A histidine set between two cysteines, in the metal-binding motif of the copper chaperone CopZ from Aquabacterium commune, is the most distinctive residue of this site. The binder is a nanobody of 121 residues. No structure or effect here is measured: all are computed, and each effect comes from comparing modelled interfaces.

Target sequence: MLTLDSDMVSRFTVRNLHMNTHPKALAMNAPTQLTTHELQVKGMSCQHCVKAVTQAVLALDAQAQVGVDLPSGQVSVQTQLSREATAAAIADEGYTVVNP

Starting nanobody: EVQLVESGGGLVQPGGSLRLSCAASGRTDSIGAMGWFRQAPGKGRELVASISRDGGTTYYPDSVEGRFTISRDNAKRMVYLQMNSLRAEDTAVYYCAASRFFLNIRRADYWGQGTQVTVSS

A model of the two together, with the target as the first chain:
Amino acid sequence: MLTLDSDMVSRFTVRNLHMNTHPKALAMNAPTQLTTHELQVKGMSCQHCVKAVTQAVLALDAQAQVGVDLPSGQVSVQTQLSREATAAAIADEGYTVVNP
Amino acid sequence: EVQLVESGGGLVQPGGSLRLSCAASGRTDSIGAMGWFRQAPGKGRELVASISRDGGTTYYPDSVEGRFTISRDNAKRMVYLQMNSLRAEDTAVYYCAASRFFLNIRRADYWGQGTQVTVSS
Repeated sequence: MLTLDSDMVSRFTVRNLHMNTHPKALAMNAPTQLTTHELQVKGMSCQHCVKAVTQAVLALDAQAQVGVDLPSGQVSVQTQLSREATAAAIADEGYTVVNP
Repeated sequence: EVQLVESGGGLVQPGGSLRLSCAASGRTDSIGAMGWFRQAPGKGRELVASISRDGGTTYYPDSVEGRFTISRDNAKRMVYLQMNSLRAEDTAVYYCAASRFFLNIRRADYWGQGTQVTVSS
């Protein structure tokens, strides 16, 4: 008695396909929520530590911008990650984030 | 526990090359970052190469950049240090190290016994 409408399946598929845009070609125009987090990090003593902190963040957000001031321990992260996720990534490498 | 065993050290002339190997055994599933440190007589231990758990990220200090290459083969539980264009100042005991962290080797949990590298005419 009831027939399935294949057009409903096509409309659902089209909606999902539209949301799956090419990230590189459309990233400049796509909505991206970026926040800058200013974190105080203990335990960094050299450029290896800077690289470790930077790569810990980049593993979660490859588009993040990370700046580190070694003398002060200040880490500035521009990212779509929450402050909490950013701090956790750094802490997982064994550094202490004082102001998470 | 994890054991690290270095090999490949020896005597080499300036400009020469050596390849160090480090075999990891035991509970190696807890190993993350690995690296090579060296200690020359009368000097502190310094990091000369590190590599992340997945092998995708490396670090070298300026003193060896372009001359030394670290690599790892996780299936064989091996890490390697290719040392090219060796100089007298590269003479040291070289230590393999491992940590539980993805890249942070400064808090290494495991150390090898060391292998001597001597660069001399």

Numbering runs sequentially along each chain, without an antibody numbering scheme. The histidine is the target's H48, on a helical stretch that also holds Q47, K51, A52 and Q55. The nanobody meets this stretch with CDR2, CDR3 and one framework residue, while CDR3 also reaches the target's E93 and the loop residues G94 and Y95. Each candidate is made from the running best and compared with it.

What happens with F to Y at position 102 and L to N at position 103? Both lie in CDR3 and hydrogen-bond through their backbones to the target's E93. The leucine also bonds to H48 and rests against K51, A52 and Q55.

Prediction: Computed binding goes down, and the candidate has no reliable placement. Asparagine may be too polar for the leucine's spot on the helix, but the two mutations cannot be judged separately.

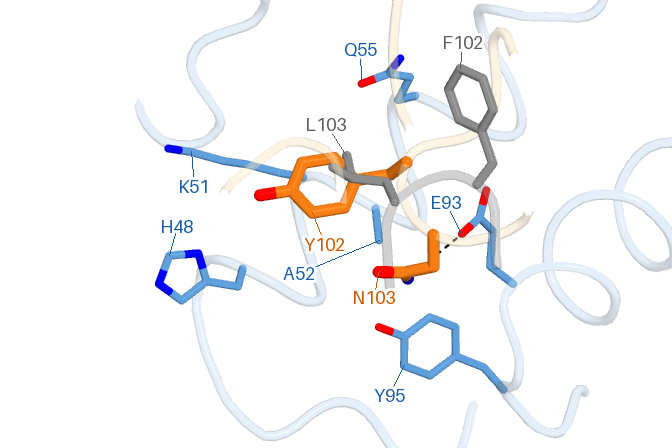
F to Y at 102 and L to N at 103 near target H48, K51, A52 and E93, with old side chains gray, new ones orange and target residues blue. The close-ups each come from a single predicted structure, whose polar contacts are dashed; the text follows the consensus of the predictions, so the two can differ.

What about F to H at position 102 alone? The phenylalanine's contact is its backbone hydrogen bond to the target's E93.

Prediction: This is expected to hurt, and the modelled complex is uncertain. Histidine has the same backbone, so that contact does not explain the loss. A smaller, more polar ring may support the loop less well.

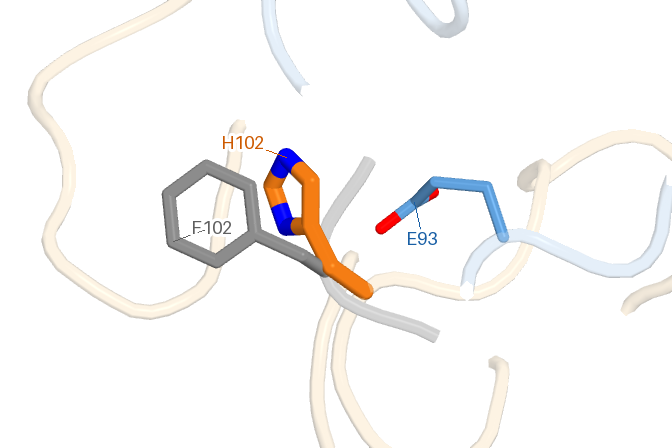
F to H at 102, laid onto the earlier pose, beside target E93.

How does I to M at position 105 fare? This CDR3 isoleucine leans on the target's H48.

Prediction: Computed binding goes up, and the candidate becomes the running best. Methionine keeps the contact and adds a backbone hydrogen bond to H48, while the binder's L103 gains packing against H48 and loses it against Q55. A small shift of the loop toward the histidine may account for the gain.

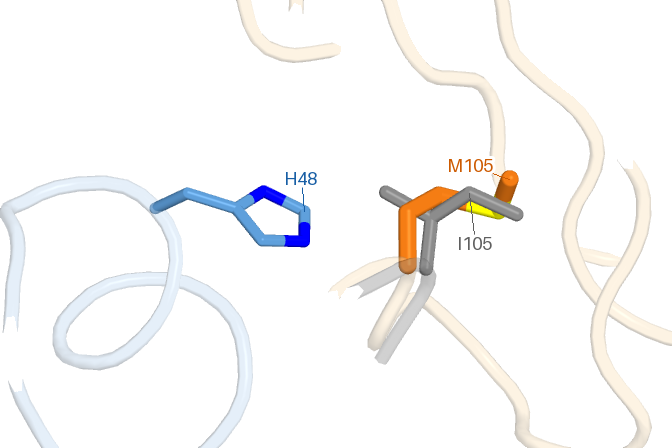
I to M at 105 beside target H48.

What does S to R at position 50 do? This CDR2 serine, hydrogen-bonded to the target's H48 at the start, only grazes it in the running best.

Prediction: A large predicted loss follows, with no dependable binding arrangement. Arginine is probably too long for a place so near the histidine ring.

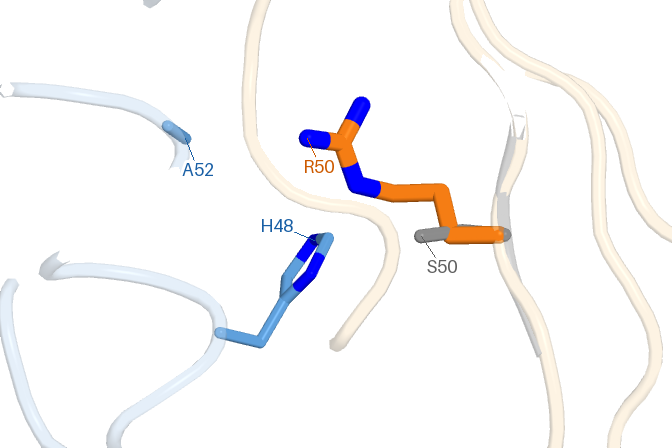
S to R at 50, laid onto the earlier pose, with target H48 and A52.

What comes of L to P at position 103 with N to L at position 104? The leucine touches the target's H48, K51 and A52, with backbone bonds to H48 and E93. The asparagine, also in CDR3, lies against E93 and Y95 and hydrogen-bonds to both.

Prediction: The candidate is predicted to bind far worse, and its placement is unresolved. Proline lacks a backbone NH and leucine cannot form side-chain hydrogen bonds, so either could undo this polar network.

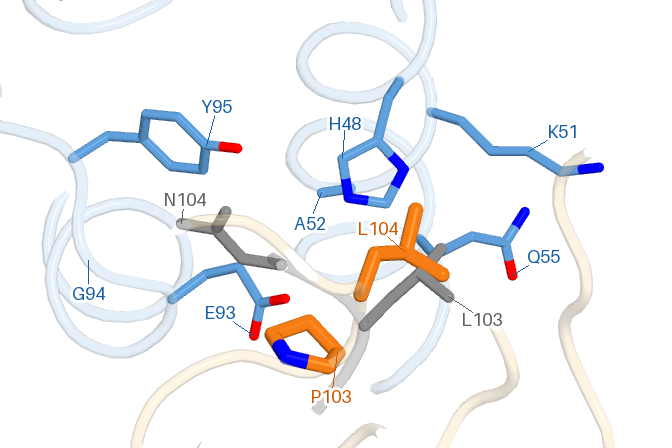
L to P at 103 and N to L at 104, laid onto the earlier pose, with target H48, E93 and Y95.

How about F to D at position 101? This CDR3 ring covers the target's E93 and G94.

Prediction: The predicted effect is strongly negative, and no trustworthy complex emerges. Aspartate removes a broad nonpolar surface and probably puts negative charge near the target's acidic D92 and E93.

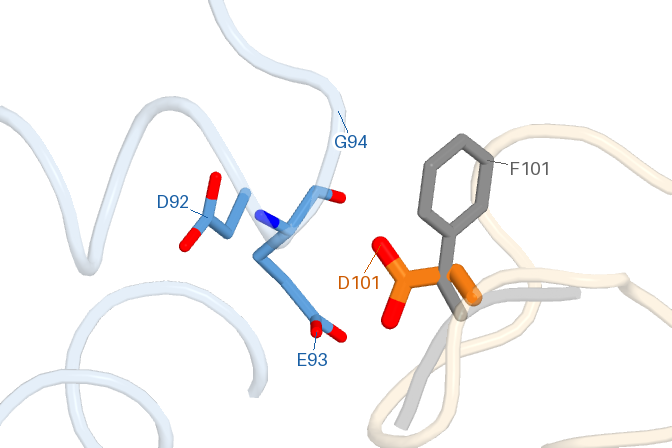
F to D at 101, laid onto the earlier pose, with target D92, E93 and G94.

What follows from F to W at position 101 with N to D at position 104? The phenylalanine rests on the target's E93 and G94, and the asparagine hydrogen-bonds to E93 and Y95.

Prediction: Computed binding goes down sharply, leaving the pose in doubt. Aspartate loses the amide's hydrogen-bond donor and may be repelled by E93. Tryptophan could also crowd the site, and this pair cannot tell which matters.

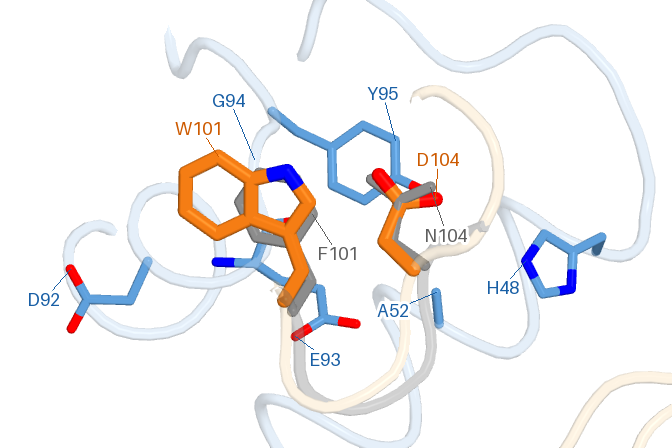
F to W at 101 and N to D at 104, laid onto the earlier pose, with target E93, G94 and Y95.

What is the effect of L to T at position 103? The leucine sits against the target's H48, K51 and A52, its backbone bonded to H48 and E93.

Prediction: This is expected to hurt badly, and the nanobody finds no convincing position. Threonine is shorter, polar and branched next to the backbone, so it likely covers less of the helix.

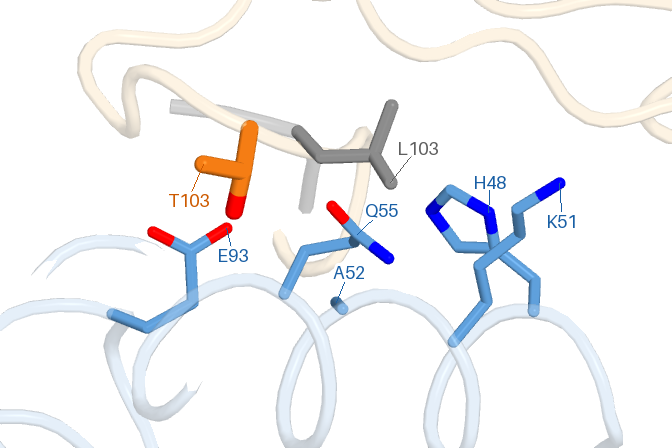
L to T at 103, laid onto the earlier pose, with target H48, K51 and A52.

What happens with Y to E at position 59? This CDR2 tyrosine lies along the target's Q47, H48 and K51.

Prediction: The predicted loss is large, and the modelled docking is unreliable. Glutamate could in principle pair with K51, but that apparently cannot replace a flat ring spread across these side chains.

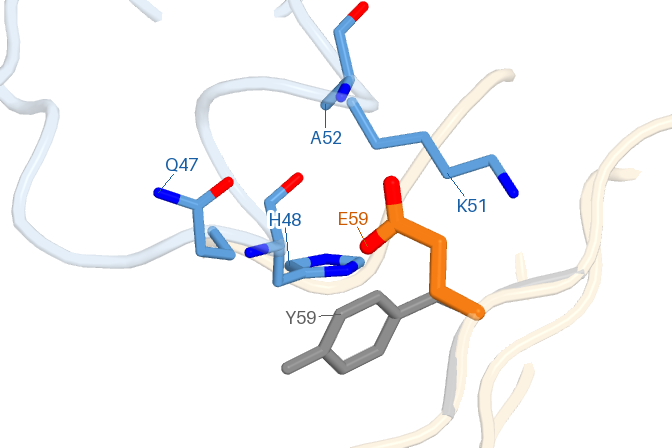
Y to E at 59, laid onto the earlier pose, with target Q47, H48 and K51.

And Y to I at position 59? The same tyrosine, against the target's Q47, H48 and K51, gives way to a nonpolar branched side chain.

Prediction: It is predicted to bind much worse, without a settled pose. Hydrophobicity alone seems insufficient, which suggests that the ring's reach and flat shape matter.

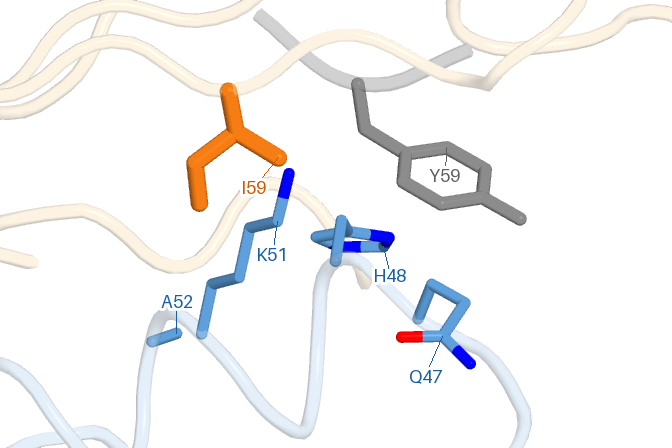
Y to I at 59 with target Q47, H48 and K51.

How does L to F at position 103 fare? The leucine contacts the target's H48, K51 and A52 and makes backbone bonds to H48 and E93.

Prediction: The predicted effect is positive, and this becomes the running best. Phenylalanine keeps all those contacts. Elsewhere, the binder's S50 regains its hydrogen bond to H48, its T57 meets K51 and its R106 meets H48. The larger nonpolar side chain probably fills the space over the small A52 better, helping its neighbours settle.

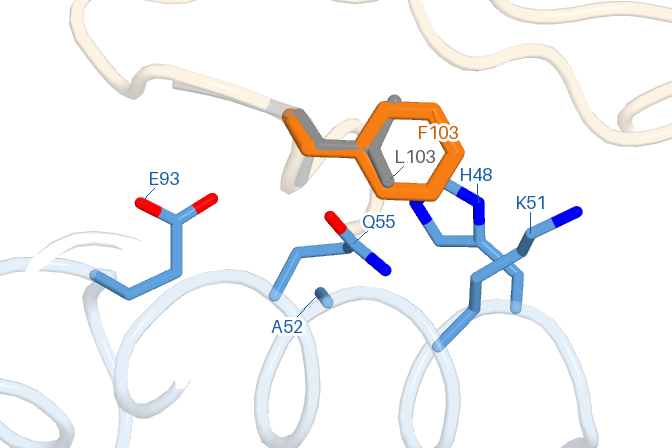
L to F at 103 with target H48, K51, A52 and E93.

What about Y to T at position 59 with R to G at position 107? The tyrosine now touches the target's Q47 and H48, and the CDR3 arginine hydrogen-bonds to the backbone of G94.

Prediction: Computed binding goes down steeply, and the complex is poorly defined. Losing the ring fits the earlier results at 59. Glycine also removes the side chain that reaches G94, though its share of the loss is unknown.

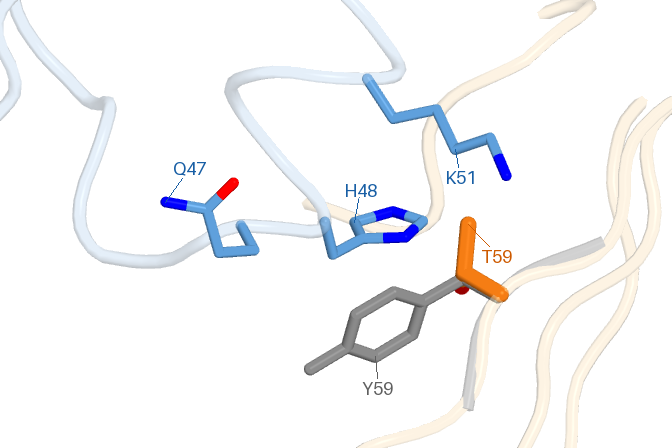
Y to T at 59, laid onto the earlier pose, with target Q47, H48 and K51.

What do F to H at position 101 and F to I at position 102 do together? The first ring lies on the target's E93 and G94, while the second residue only brushes E93.

Prediction: They are expected to hurt greatly, and no pose can be trusted. Both mutations shrink the nonpolar surface of this part of CDR3, and either could be responsible.

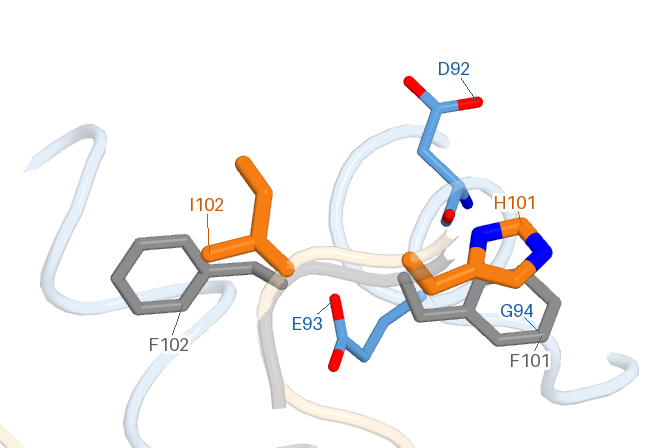
F to H at 101 and F to I at 102, laid onto the earlier pose, with target D92, E93 and G94.

What comes of N to T at position 104 with R to P at position 106? The asparagine bonds to the target's E93 and Y95, and this CDR3 arginine rests against H48 and C49.

Prediction: The result is a large predicted loss, with an uncertain placement. Threonine may be too short to reproduce the asparagine's bonds, and proline may distort the loop. Neither is tested alone.

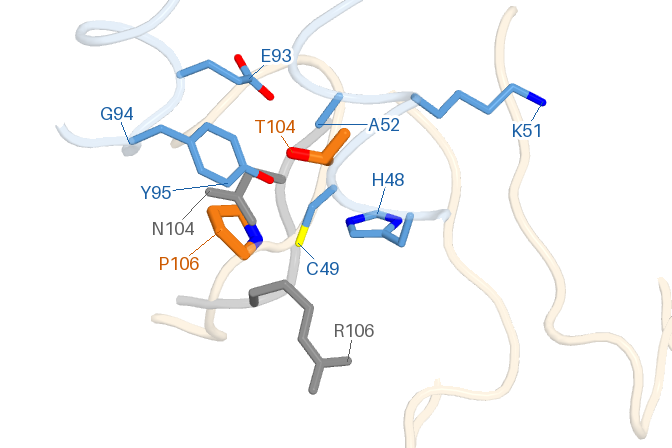
N to T at 104 and R to P at 106, laid onto the earlier pose, with target H48, C49, E93 and Y95.

What follows from Y to W at position 59 with R to N at position 106? The tyrosine touches the target's Q47 and H48, and the arginine touches H48 and C49.

Prediction: The pair is expected to help, and both mutations enter the running best. Tryptophan spans Q47, H48 and K51. Asparagine stays against C49 and hydrogen-bonds to the target's S45 and the backbone of G43. A broader ring and a short amide suited to the metal-binding loop are both plausible causes, so the credit stays with the pair.

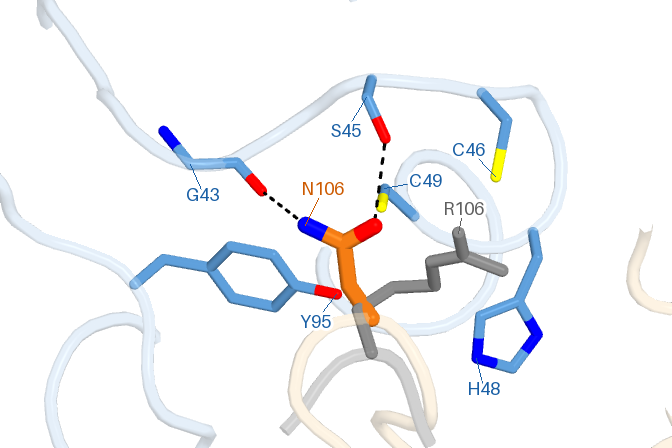
R to N at 106 with target G43, S45 and C49.

What is the effect of W to E at position 59? The tryptophan lies across the target's Q47, H48 and K51.

Prediction: The candidate is predicted to bind far worse and has no credible pose. As with tyrosine before, a flexible acid seems a poor substitute for an aromatic face.

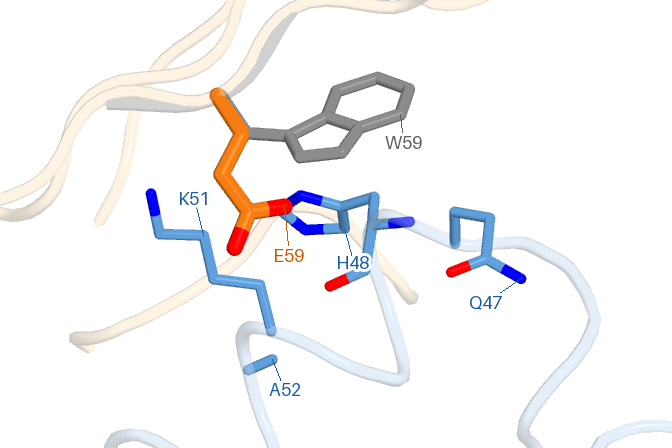
W to E at 59, laid onto the earlier pose, with target Q47, H48 and K51.

How about F to V at position 103? The phenylalanine covers the target's H48, K51 and A52, with backbone bonds to H48 and E93.

Prediction: The predicted effect is strongly negative, and the arrangement is doubtful. Valine is nonpolar but shaped like threonine, so the two losses together suggest that this position needs reach as well as hydrophobicity.

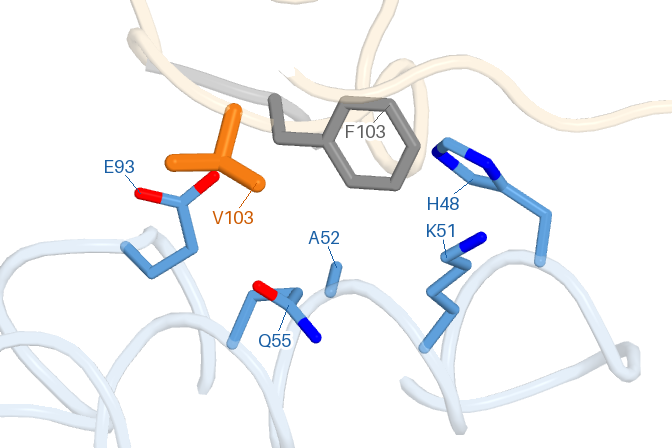
F to V at 103, laid onto the earlier pose, with target H48, K51 and A52.

What happens with F to W at position 102 and M to V at position 105? The phenylalanine makes only faint contact with the target's E93. The methionine rests on H48 and bonds to it through the backbone.

Prediction: Computed binding goes up, and both mutations are kept. Tryptophan reaches the target's M1 and makes a backbone bond to E93, while valine preserves the contacts with H48. The binder's F103 leaves H48 and gains packing on Q55, A56 and E93, and its T58 loses a backbone bond to K51. The bigger ring and reseated loop may outweigh those losses, but neither mutation is isolated.

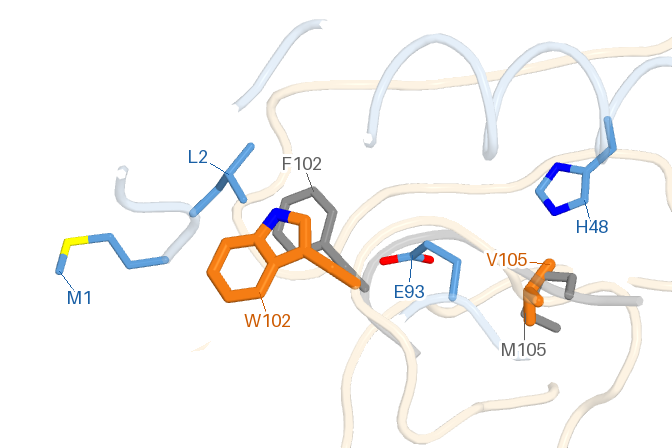
F to W at 102 and M to V at 105 with target M1, H48 and E93.

This candidate is the best overall. It is predicted to bind far better than the starting nanobody, and its interface is modelled with confidence. It carries W59, W102, F103, V105 and N106.

Final nanobody: EVQLVESGGGLVQPGGSLRLSCAASGRTDSIGAMGWFRQAPGKGRELVASISRDGGTTWYPDSVEGRFTISRDNAKRMVYLQMNSLRAEDTAVYYCAASRFWFNVNRADYWGQGTQVTVSS

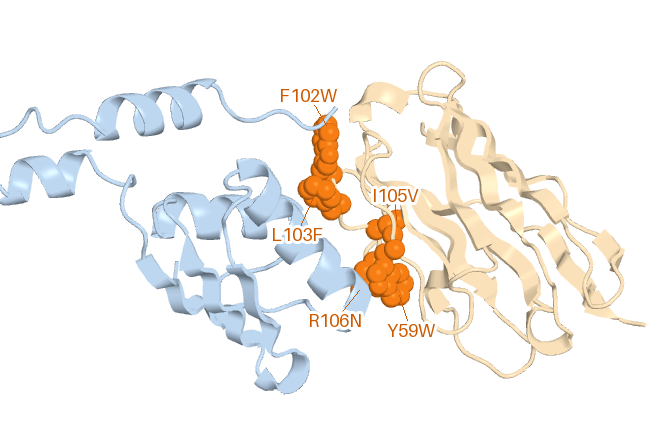
The whole final complex, with the target pale blue, the binder pale orange and side chains that differ from the start as orange spheres.

What does this target want from a binder? The predictions favor surrounding its H48 with the binder's framework L47, a small hydrogen-bonding serine at 50, a nonpolar residue at 105 and a broad aromatic ring at 59 that also covers the target's Q47 and K51. At 103 they favor a large nonpolar side chain over the target's A52, with phenylalanine ahead of leucine.

Around the target's E93, G94 and Y95, the favored design has large hydrophobic rings at 101 and 102, asparagine at 104 and arginine at 107, while asparagine at 106 bonds to the target's S45. Support for the choices at 104, 106 and 107 comes only from modelled contacts and paired mutations. The predictions argue against arginine at 50, non-aromatic residues at 59, aspartate at 101, histidine at 102 and short side chains at 103.